# Designing an antibody against a FlgD/Vpr Ig-like domain

How does an antibody grip a surface where exposed strand backbone, greasy side chains and flexible, positively charged lysines lie side by side? That is the problem posed by this site on a FlgD/Vpr Ig-like domain-containing protein from a candidate division KSB1 bacterium. All structures and binding effects here are computed rather than measured, and may be mistaken.

The target sequence is: MHYQLPVCSHVTLKVYNLLGQEVRTLVDKQQSPGHYAIQWDGKDIAGRIVASGIYFCKIKAAGKGKNFVKTIKMLILR

The starting antibody Fv is: VH: EVQLVESGGGLVQPGGSLRLSCAASGFTLSDYHMHWVRQAPGKGLEWVASINPDDGKAYYADSVKGRFTISADTSKNTAYLQMNSLRAEDTAVYYCARASDSSLIIFEDAFGYWGQGTLVTVSS VL: DIQMTQSPSSLSASVGDRVTITCRASQDIDSYVAWYQQKPGKAPKLLIYSATTLESGVPSRFSGSRSGTDFTLTISSLQPEDFATYYCQQDDLNGPSWTFGQGTKVEIK

A model of the two together, with the target as the first chain:
């Protein structure tokens, strides 16, 4: 996953399954401005390989008095 | 399929109040910013208000601050615009819009999905 | 507030013509500009975001460009379905505001 961060922000990047359950947190930290490439290894929080199917990647950011939310659909094929 | 359906428009006297609804389907409301944009008859587009339904943080155009309140009910997947102290210049078609999911620049927000609009007429 | 000055306010062109519409921002807004098409009686439709990036499903005859604070929407070969009003919009990343230009009506002769 690629995103651009124009200002210093706290960024949270989480993966959810079709039932809305959190599978993994990929980012939860303060980040400087820049371009970011974040890879998900297809594993849940316990390190187990997830089933094939549709997953949702939700990005949240807060900085400079603004906040941001967006969700992107992902397909996992095995 | 993403759909947005506005309702609650109508005729109201100056100083009156009206509540607009934006019923969303095909996506979870808390996953995207939601916006209200209005268009006076024969005029251009004017941004009115925005909300992040995940945490309820809201933003307003100066022309409506203190009179309008944007809100979201995630259990009903619906956004609202409460309009108080209405004036003749508030007469417009009101659109709700959802943020595009195409941009990967954080804090950039293009309005990617729009409803059909609901007409509000403020007249004596 | 950032002002978006859109020109021309209207134009007439023939099918196949190259059409250019310009917005000028009152201050530096980087590339955070979107372009919308609106047909009579319909809601606006997103064409371009980030000044130059085409929204999914939008025909490739539409393109956007930036030179400093000047932003341009170009239709390379005007089609009958392109009769509409076009709006630019800024997204002020330094503050929570969105401002539209006043619109450009494109009439096909």
């Amino acid at each position: 996953m690629h995103y651009q961060l124009p200002v210093c922000s706290h960024v949270t990047l989480k993966v959810y399954n079709l039932l809305g359950q959190e599978v993994r947190t990929l980012v939860d930290k303060q980040q400087s401005p820049g371009h970011y490439a974040i890879q998900w290894d297809g594993k849940d929080i316990a390190g187990r390989i997830v089933a094939s199917g549709i997953y949702f990647c939700k990005i949240k950011a807060a900085g400079k008095g603004k906040n941001f939310v967006k969700t992107i659909k992902m397909l996992i094929l095995r | 399929e993403v759909q947005l359906v506005e309702s609650g428009g109508g005729l109201v006297q100056p100083g009156g109040s009206l509540r607009l609804s934006c019923a969303a389907s095909g996506f979870t409301l808390s996953d995207y910013h939601m916006h209200w944009v209005r268009q006076a008859p024969g005029k251009g587009l004017e941004w009115v208000a925005s909300i992040n339904p995940d945490d309820g943080k809201a933003y307003y155009a100066d022309s409506v601050k203190g009179r309008f309140t944007i809100s979201a009910d995630t259990s009903k997947n619906t956004a609202y615009l409460q309009m108080n102290s209405l004036r003749a210049e508030d007469t417009a078609v009101y659109y709700c819009a959802r943020a595009s999911d195409s941009s990967l620049i954080i804090f950039e927000d293009a309005f990617g999905y729009w409803g059909q609009g609901t007409l509000v007429t403020v007249s004596s | 507030d950032i002002q978006m000055t859109q020109s021309p306010s209207s134009l007439s062109a023939s099918v196949g013509d190259r059409v250019t519409i310009t917005c000028r921002a009152s201050q530096d807004i980087d590339s955070y500009v979107a372009w919308y098409q609106q047909k009579p009686g319909k809601a606006p439709k997103l064409l371009i975001y980030s000044a130059t990036t085409l929204e999914s499903g939008v025909p490739s005859r539409f393109s956007g460009s930036r030179s400093g604070t000047d932003f341009t929407l170009t239709i390379s070969s005007l089609q009958p379905e392109d009769f509409a009003t076009y709006y630019c919009q800024q997204d002020d990343l330094n503050g929570p505001s969105w401002t539209f230009g006043q619109g450009t009506k494109v009439e096909i002769k």

H: and L: mark the antibody's heavy and light chains, each numbered sequentially, and unprefixed residues belong to the target. Each variant is built on and compared with the incumbent, the best design so far.

1. What does H:Ile106Thr/L:Asn94Phe do? H:Ile106, in CDR-H3, lies against Tyr3, Leu5, Ile59 and Phe68 and pairs backbones with Gln4, while L:Asn94 grazes Lys64. The variant scores far below the starting design, with no reliable binding pose. Polar threonine may suit this greasy patch poorly, though the bulky phenylalanine could also be responsible.

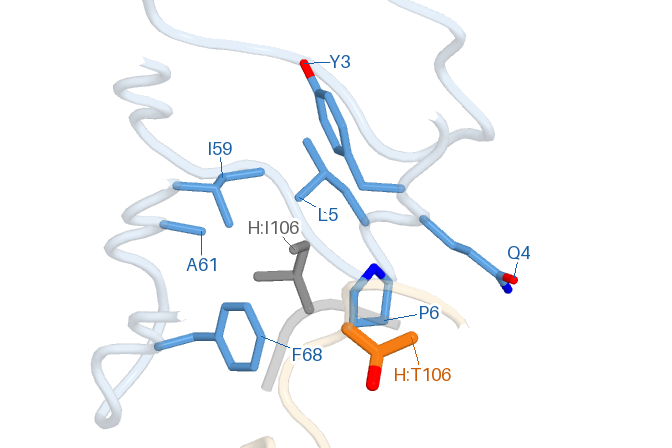
H:Ile106Thr, with the old side chain gray, the new one orange, and target residues including Tyr3, Leu5, Ile59 and Phe68 blue. Only one of the repeated predictions is pictured each time, with dashes for its possible hydrogen bonds; some don't hold up in repeat predictions, and the text doesn't count them.

2. How does H:Asp54Thr/H:Asp55Ser fare? In CDR-H2, H:Asp54 forms salt bridges with Lys58 and Lys60, and H:Asp55 hydrogen-bonds to Asn67. Predicted affinity is much lower, and no convincing complex emerges. Neutral hydroxyls probably cannot stand in for negative charge beside these lysines.

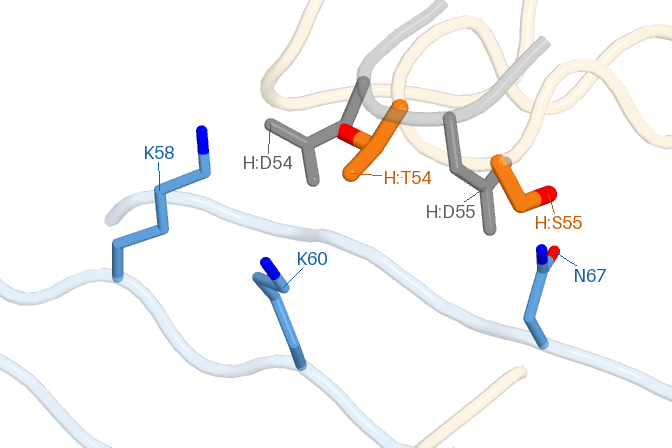
H:Asp54Thr/H:Asp55Ser laid onto the earlier design's pose, beside Lys58, Lys60 and Asn67.

3. What about H:Ser30Gly/H:Phe107Leu? The H:Ser30 backbone hydrogen-bonds to Lys58, while H:Phe107 nestles among residues including Pro6, Val7, Ala61, Lys66 and Phe68. The pair is expected to hurt badly, and the antibody's placement becomes uncertain. Leucine may underfill the ring's pocket, and glycine may loosen CDR-H1.

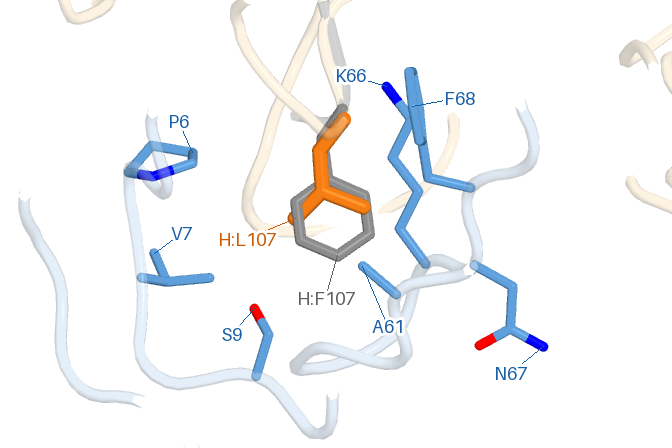
H:Phe107Leu with Pro6, Val7, Ala61, Lys66 and Phe68.

4. What follows from H:Asp55Val/H:Phe107Ala? The aspartate bonds to Asn67, and the phenylalanine occupies the neighbouring pocket. This variant falls far below the incumbent and yields no trustworthy pose. Alanine would leave the pocket largely empty, and valine's side chain cannot hydrogen-bond, so either could contribute.

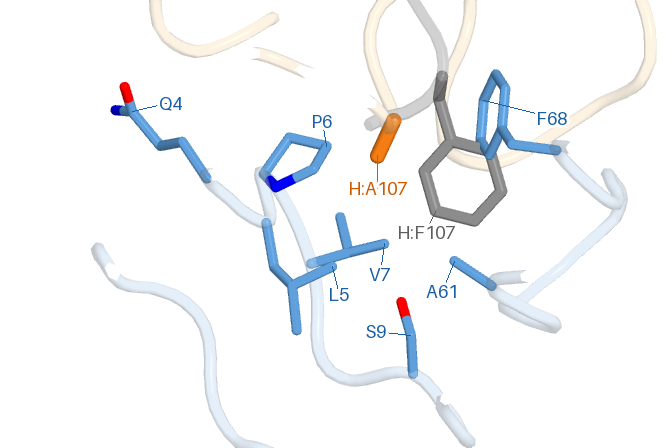
H:Phe107Ala with Leu5, Pro6, Val7, Ala61 and Phe68.

5. Does H:Ser30Thr/H:Asp31Glu help or hurt? Both original residues engage Lys58, H:Ser30 through its backbone and H:Asp31 through a salt bridge, and the aspartate also bonds to Thr71. Predicted affinity is lower. Threonine only brushes Lys58 and Val69. Glutamate keeps the packing and backbone pairing with Thr71 but loses the other hydrogen bond and the salt bridge, suggesting that reach matters as well as charge.

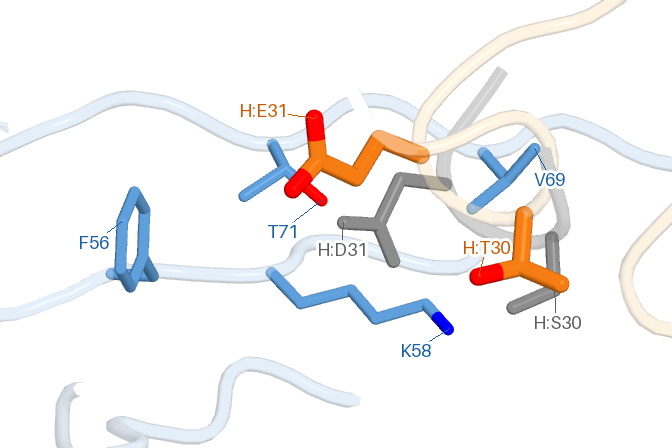
H:Ser30Thr/H:Asp31Glu beside Phe56, Lys58, Val69 and Thr71.

6. Where does H:Ser30Ile/H:Ser100Tyr land? These serines make backbone hydrogen bonds to Lys58 and Lys70, respectively. It scores far below the incumbent, without a dependable pose. The larger side chains may crowd loops that need to approach the target closely.

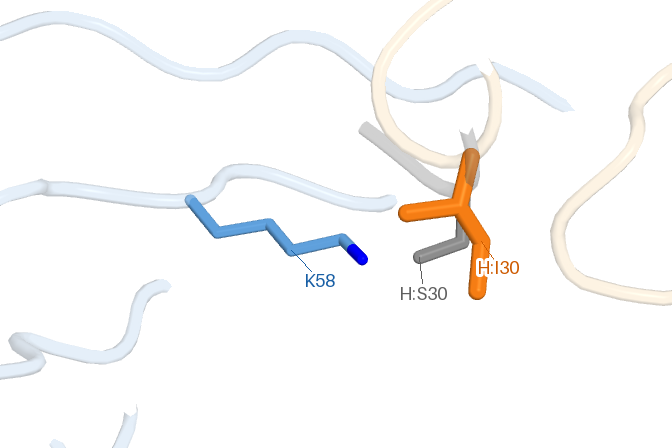
H:Ser30Ile beside Lys58.

7. What does H:Ser30Asp/H:Ile106Leu do? The serine's backbone meets Lys58, and the isoleucine covers the hydrophobic patch around Leu5. Predicted affinity is higher, making this the incumbent. H:Asp30 keeps the backbone bond, while H:Leu106 retains its predecessor's contacts and also reaches Val11. Elsewhere, H:Tyr59 gains contact with Lys66, and H:Lys57 leaves Asn67. Leucine's different branching may fit better, though added negative charge near Lys58 could also help.

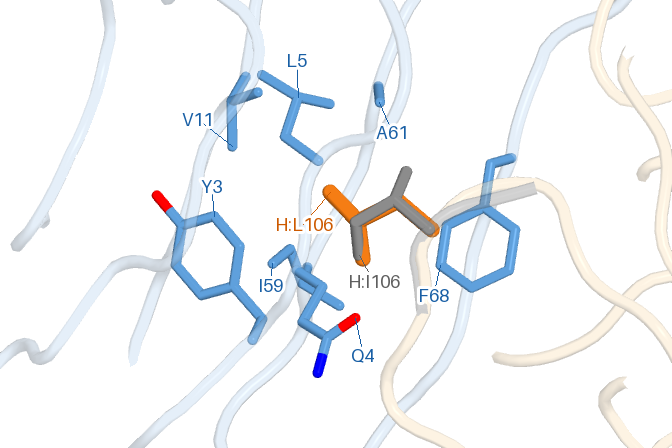
H:Ile106Leu with Tyr3, Leu5, Val11, Ile59 and Phe68.

8. How does H:Tyr32Pro/H:Asp109Trp compare? H:Tyr32 rests against Lys70 and bonds to the Thr71 backbone, whereas H:Asp109 hardly reaches Phe68. The replacements are expected to hurt greatly, and no clear binding arrangement remains. Proline may distort CDR-H1 while removing the tyrosine's contacts, and tryptophan may not fit.

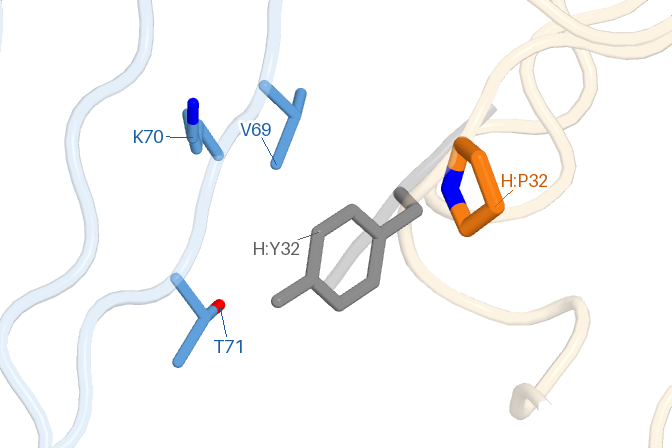
H:Tyr32Pro beside Val69, Lys70 and Thr71.

9. What comes of H:Asp30Ser/L:Asp92Tyr? The aspartates use their backbones to bond to Lys58 and Lys66, respectively. The variant scores above the incumbent and takes its place, carrying H:Leu106 along. Both bonds disappear, leaving only glancing contacts. Meanwhile, H:His33 gains packing and a hydrogen bond to the backbone at Val69, though it loses a bond to Asn67. The edited residues' contacts do not explain the gain, which may reflect a resettling of the interface.

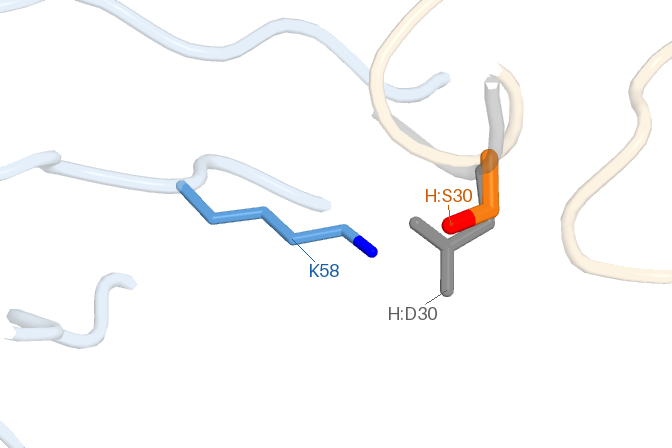
H:Asp30Ser beside Lys58.

10. What about H:Lys57Ser/H:Ile105Tyr? H:Lys57 now has no lasting target contact, and H:Ile105 leans on Gln4. Predicted affinity is much lower. Serine gains a hydrogen bond to Asn67 and tyrosine still touches Gln4, but H:His33 loses its hold on Phe68 and Val69. That indirect loss may outweigh the new bond.

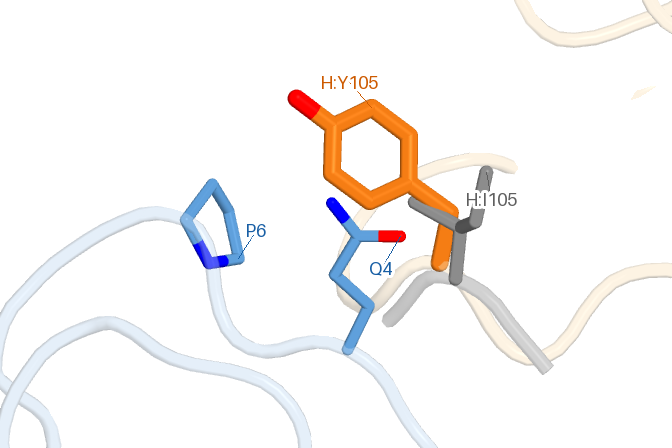
H:Ile105Tyr beside Gln4 and Pro6.

11. Does H:Asp31Tyr/H:Phe107Trp help or hurt? The aspartate engages Lys58 and Thr71, and the phenylalanine fills the pocket by Pro6 and Phe68. The pair is expected to hurt. Tryptophan stays in the pocket and adds a hydrogen bond to Ser9, while tyrosine lies against Lys58 and Thr71 without the salt bridge or hydrogen bond. Losing those polar links plausibly costs more than the larger ring offers.

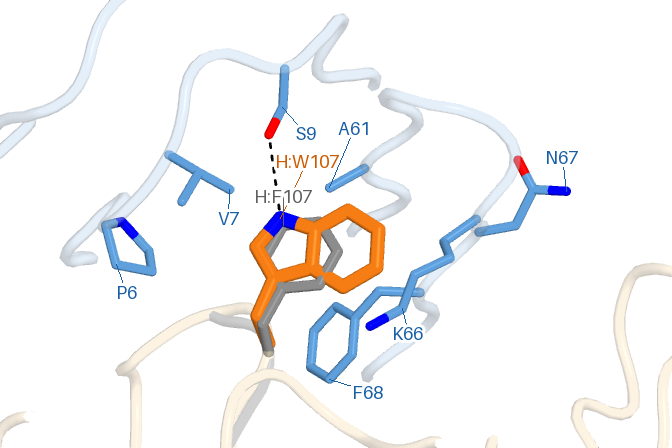
H:Phe107Trp with Pro6, Val7, Ser9, Ala61 and Phe68.

12. How does H:Leu104Lys/H:Phe107Leu fare? H:Leu104 touches His2, Tyr3 and Ile72 and pairs backbones with Gln4, while H:Phe107 sits in its pocket. The variant scores far below the incumbent and cannot be placed reliably. Lysine brings charge to a packing position, but this is also another setback accompanying loss of the aromatic ring, which hints that the ring matters.

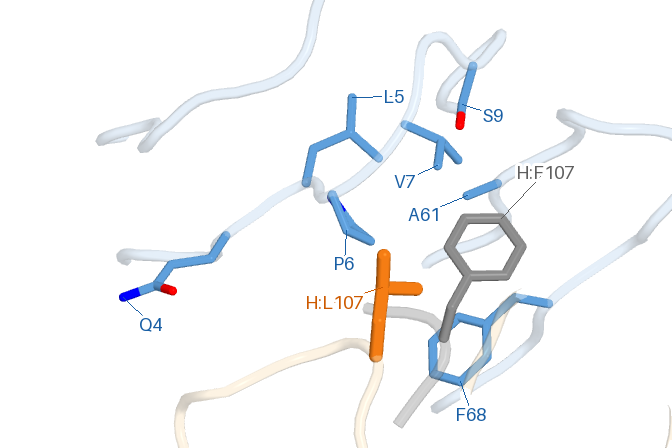
H:Phe107Leu laid onto the earlier design's pose, with Pro6, Val7, Ala61 and Phe68.

13. What follows from H:Asp31Gln/H:Ile105Val? H:Asp31 links to Lys58 and Thr71, and H:Ile105 contacts Gln4. Predicted affinity is lower. Valine preserves the Gln4 contact, and glutamine touches Thr71 and pairs backbones with it but forms no salt bridge. Glutamate and tyrosine also lack that bridge here, making its loss a likely shared cause.

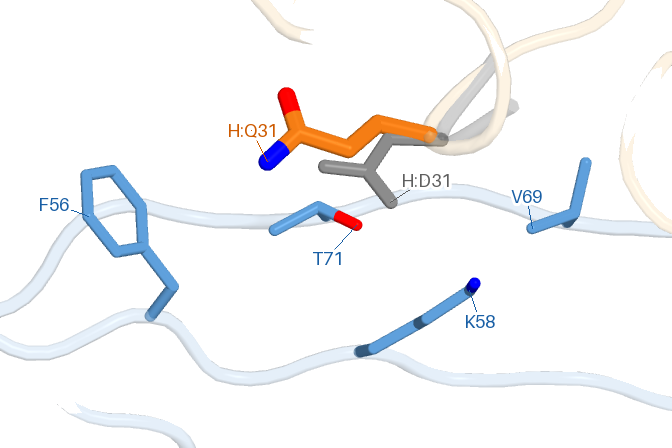
H:Asp31Gln beside Phe56, Lys58, Val69 and Thr71.

14. Where does H:Asp101Ile/L:Gly95Pro land? H:Asp101 skims Lys70, Thr71 and Ile72, and the L:Gly95 backbone bonds to Lys66. It scores far below the incumbent, with no credible pose. Proline may force CDR-L3 out of shape, and removing an acid near Lys70 could add to the cost.

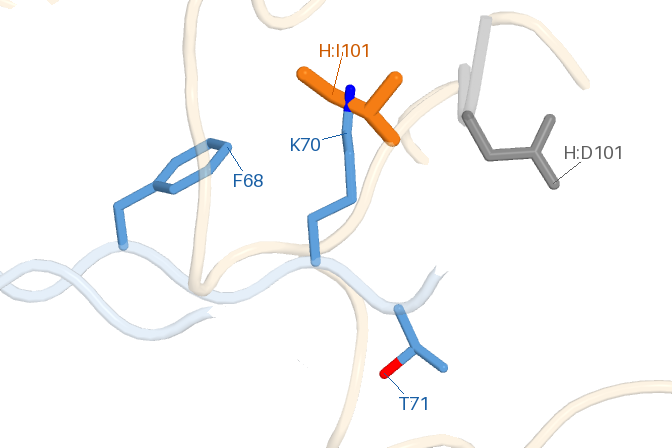
H:Asp101Ile laid onto the earlier design's pose, beside Phe68, Lys70 and Thr71.

15. What does H:Tyr32Gln/L:Leu93Gly do? H:Tyr32 now rests on Thr71 and bonds to its backbone, while L:Leu93 touches Pro6 and makes a backbone bond to Lys66. Predicted affinity is much lower. Both hydrogen bonds survive, but glutamine shifts onto Lys70, glycine gives up Pro6, and H:His33 again loses Phe68 and Val69. The original side chains may brace the surrounding interface.

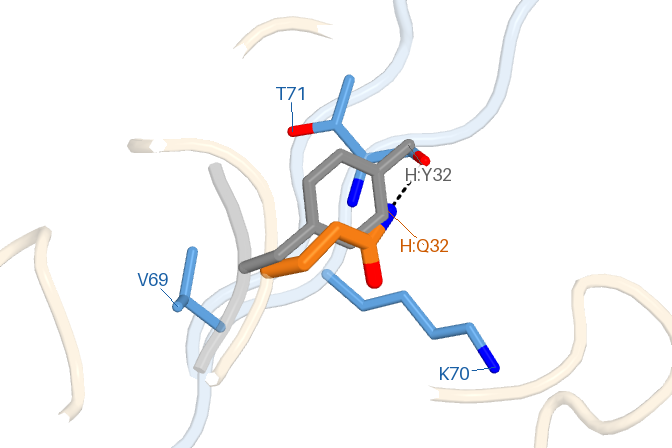
H:Tyr32Gln beside Val69, Lys70 and Thr71.

The best design overall is variant 9, which differs from the start by H:Ile106Leu/L:Asp92Tyr. It scores far above the starting design, although its modelled interface is only moderately confident and neither replacement is tested alone.

Its sequence is: VH: EVQLVESGGGLVQPGGSLRLSCAASGFTLSDYHMHWVRQAPGKGLEWVASINPDDGKAYYADSVKGRFTISADTSKNTAYLQMNSLRAEDTAVYYCARASDSSLILFEDAFGYWGQGTLVTVSS VL: DIQMTQSPSSLSASVGDRVTITCRASQDIDSYVAWYQQKPGKAPKLLIYSATTLESGVPSRFSGSRSGTDFTLTISSLQPEDFATYYCQQDYLNGPSWTFGQGTKVEIK

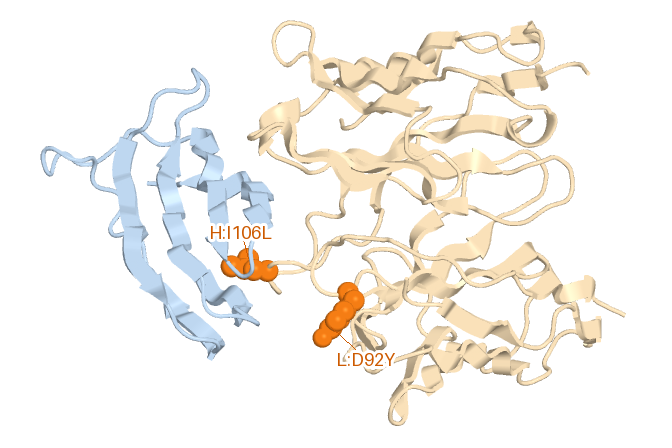
The final complex, with the target pale blue, the antibody pale orange, and side chains that differ from the start as orange spheres.

What does this target want from a binder? Because the replacements come in pairs, lessons about single positions are inferences. The predictions favor a hydrophobic CDR-H3, with leucines at H:104 and H:106 pairing backbones with Gln4 and an aromatic ring at H:107 between Pro6 and Phe68. They favor short acidic side chains facing the lysines, H:Asp31 for Lys58 and H:Asp54 for Lys58 and Lys60, with H:Asp55 bonding to Asn67. H:Tyr32 and H:His33 line the strand from Phe68 to Thr71. Beside L:Tyr92, L:Leu93 covers Pro6 and joins L:Gly95 in offering backbone bonds to Lys66.

The predictions disfavor removing those acids, lengthening H:Asp31, making the central packing residues small or polar, and putting proline into the contact loops. An added hydrogen bond is not expected to rescue a design that gives up a salt bridge or close packing elsewhere.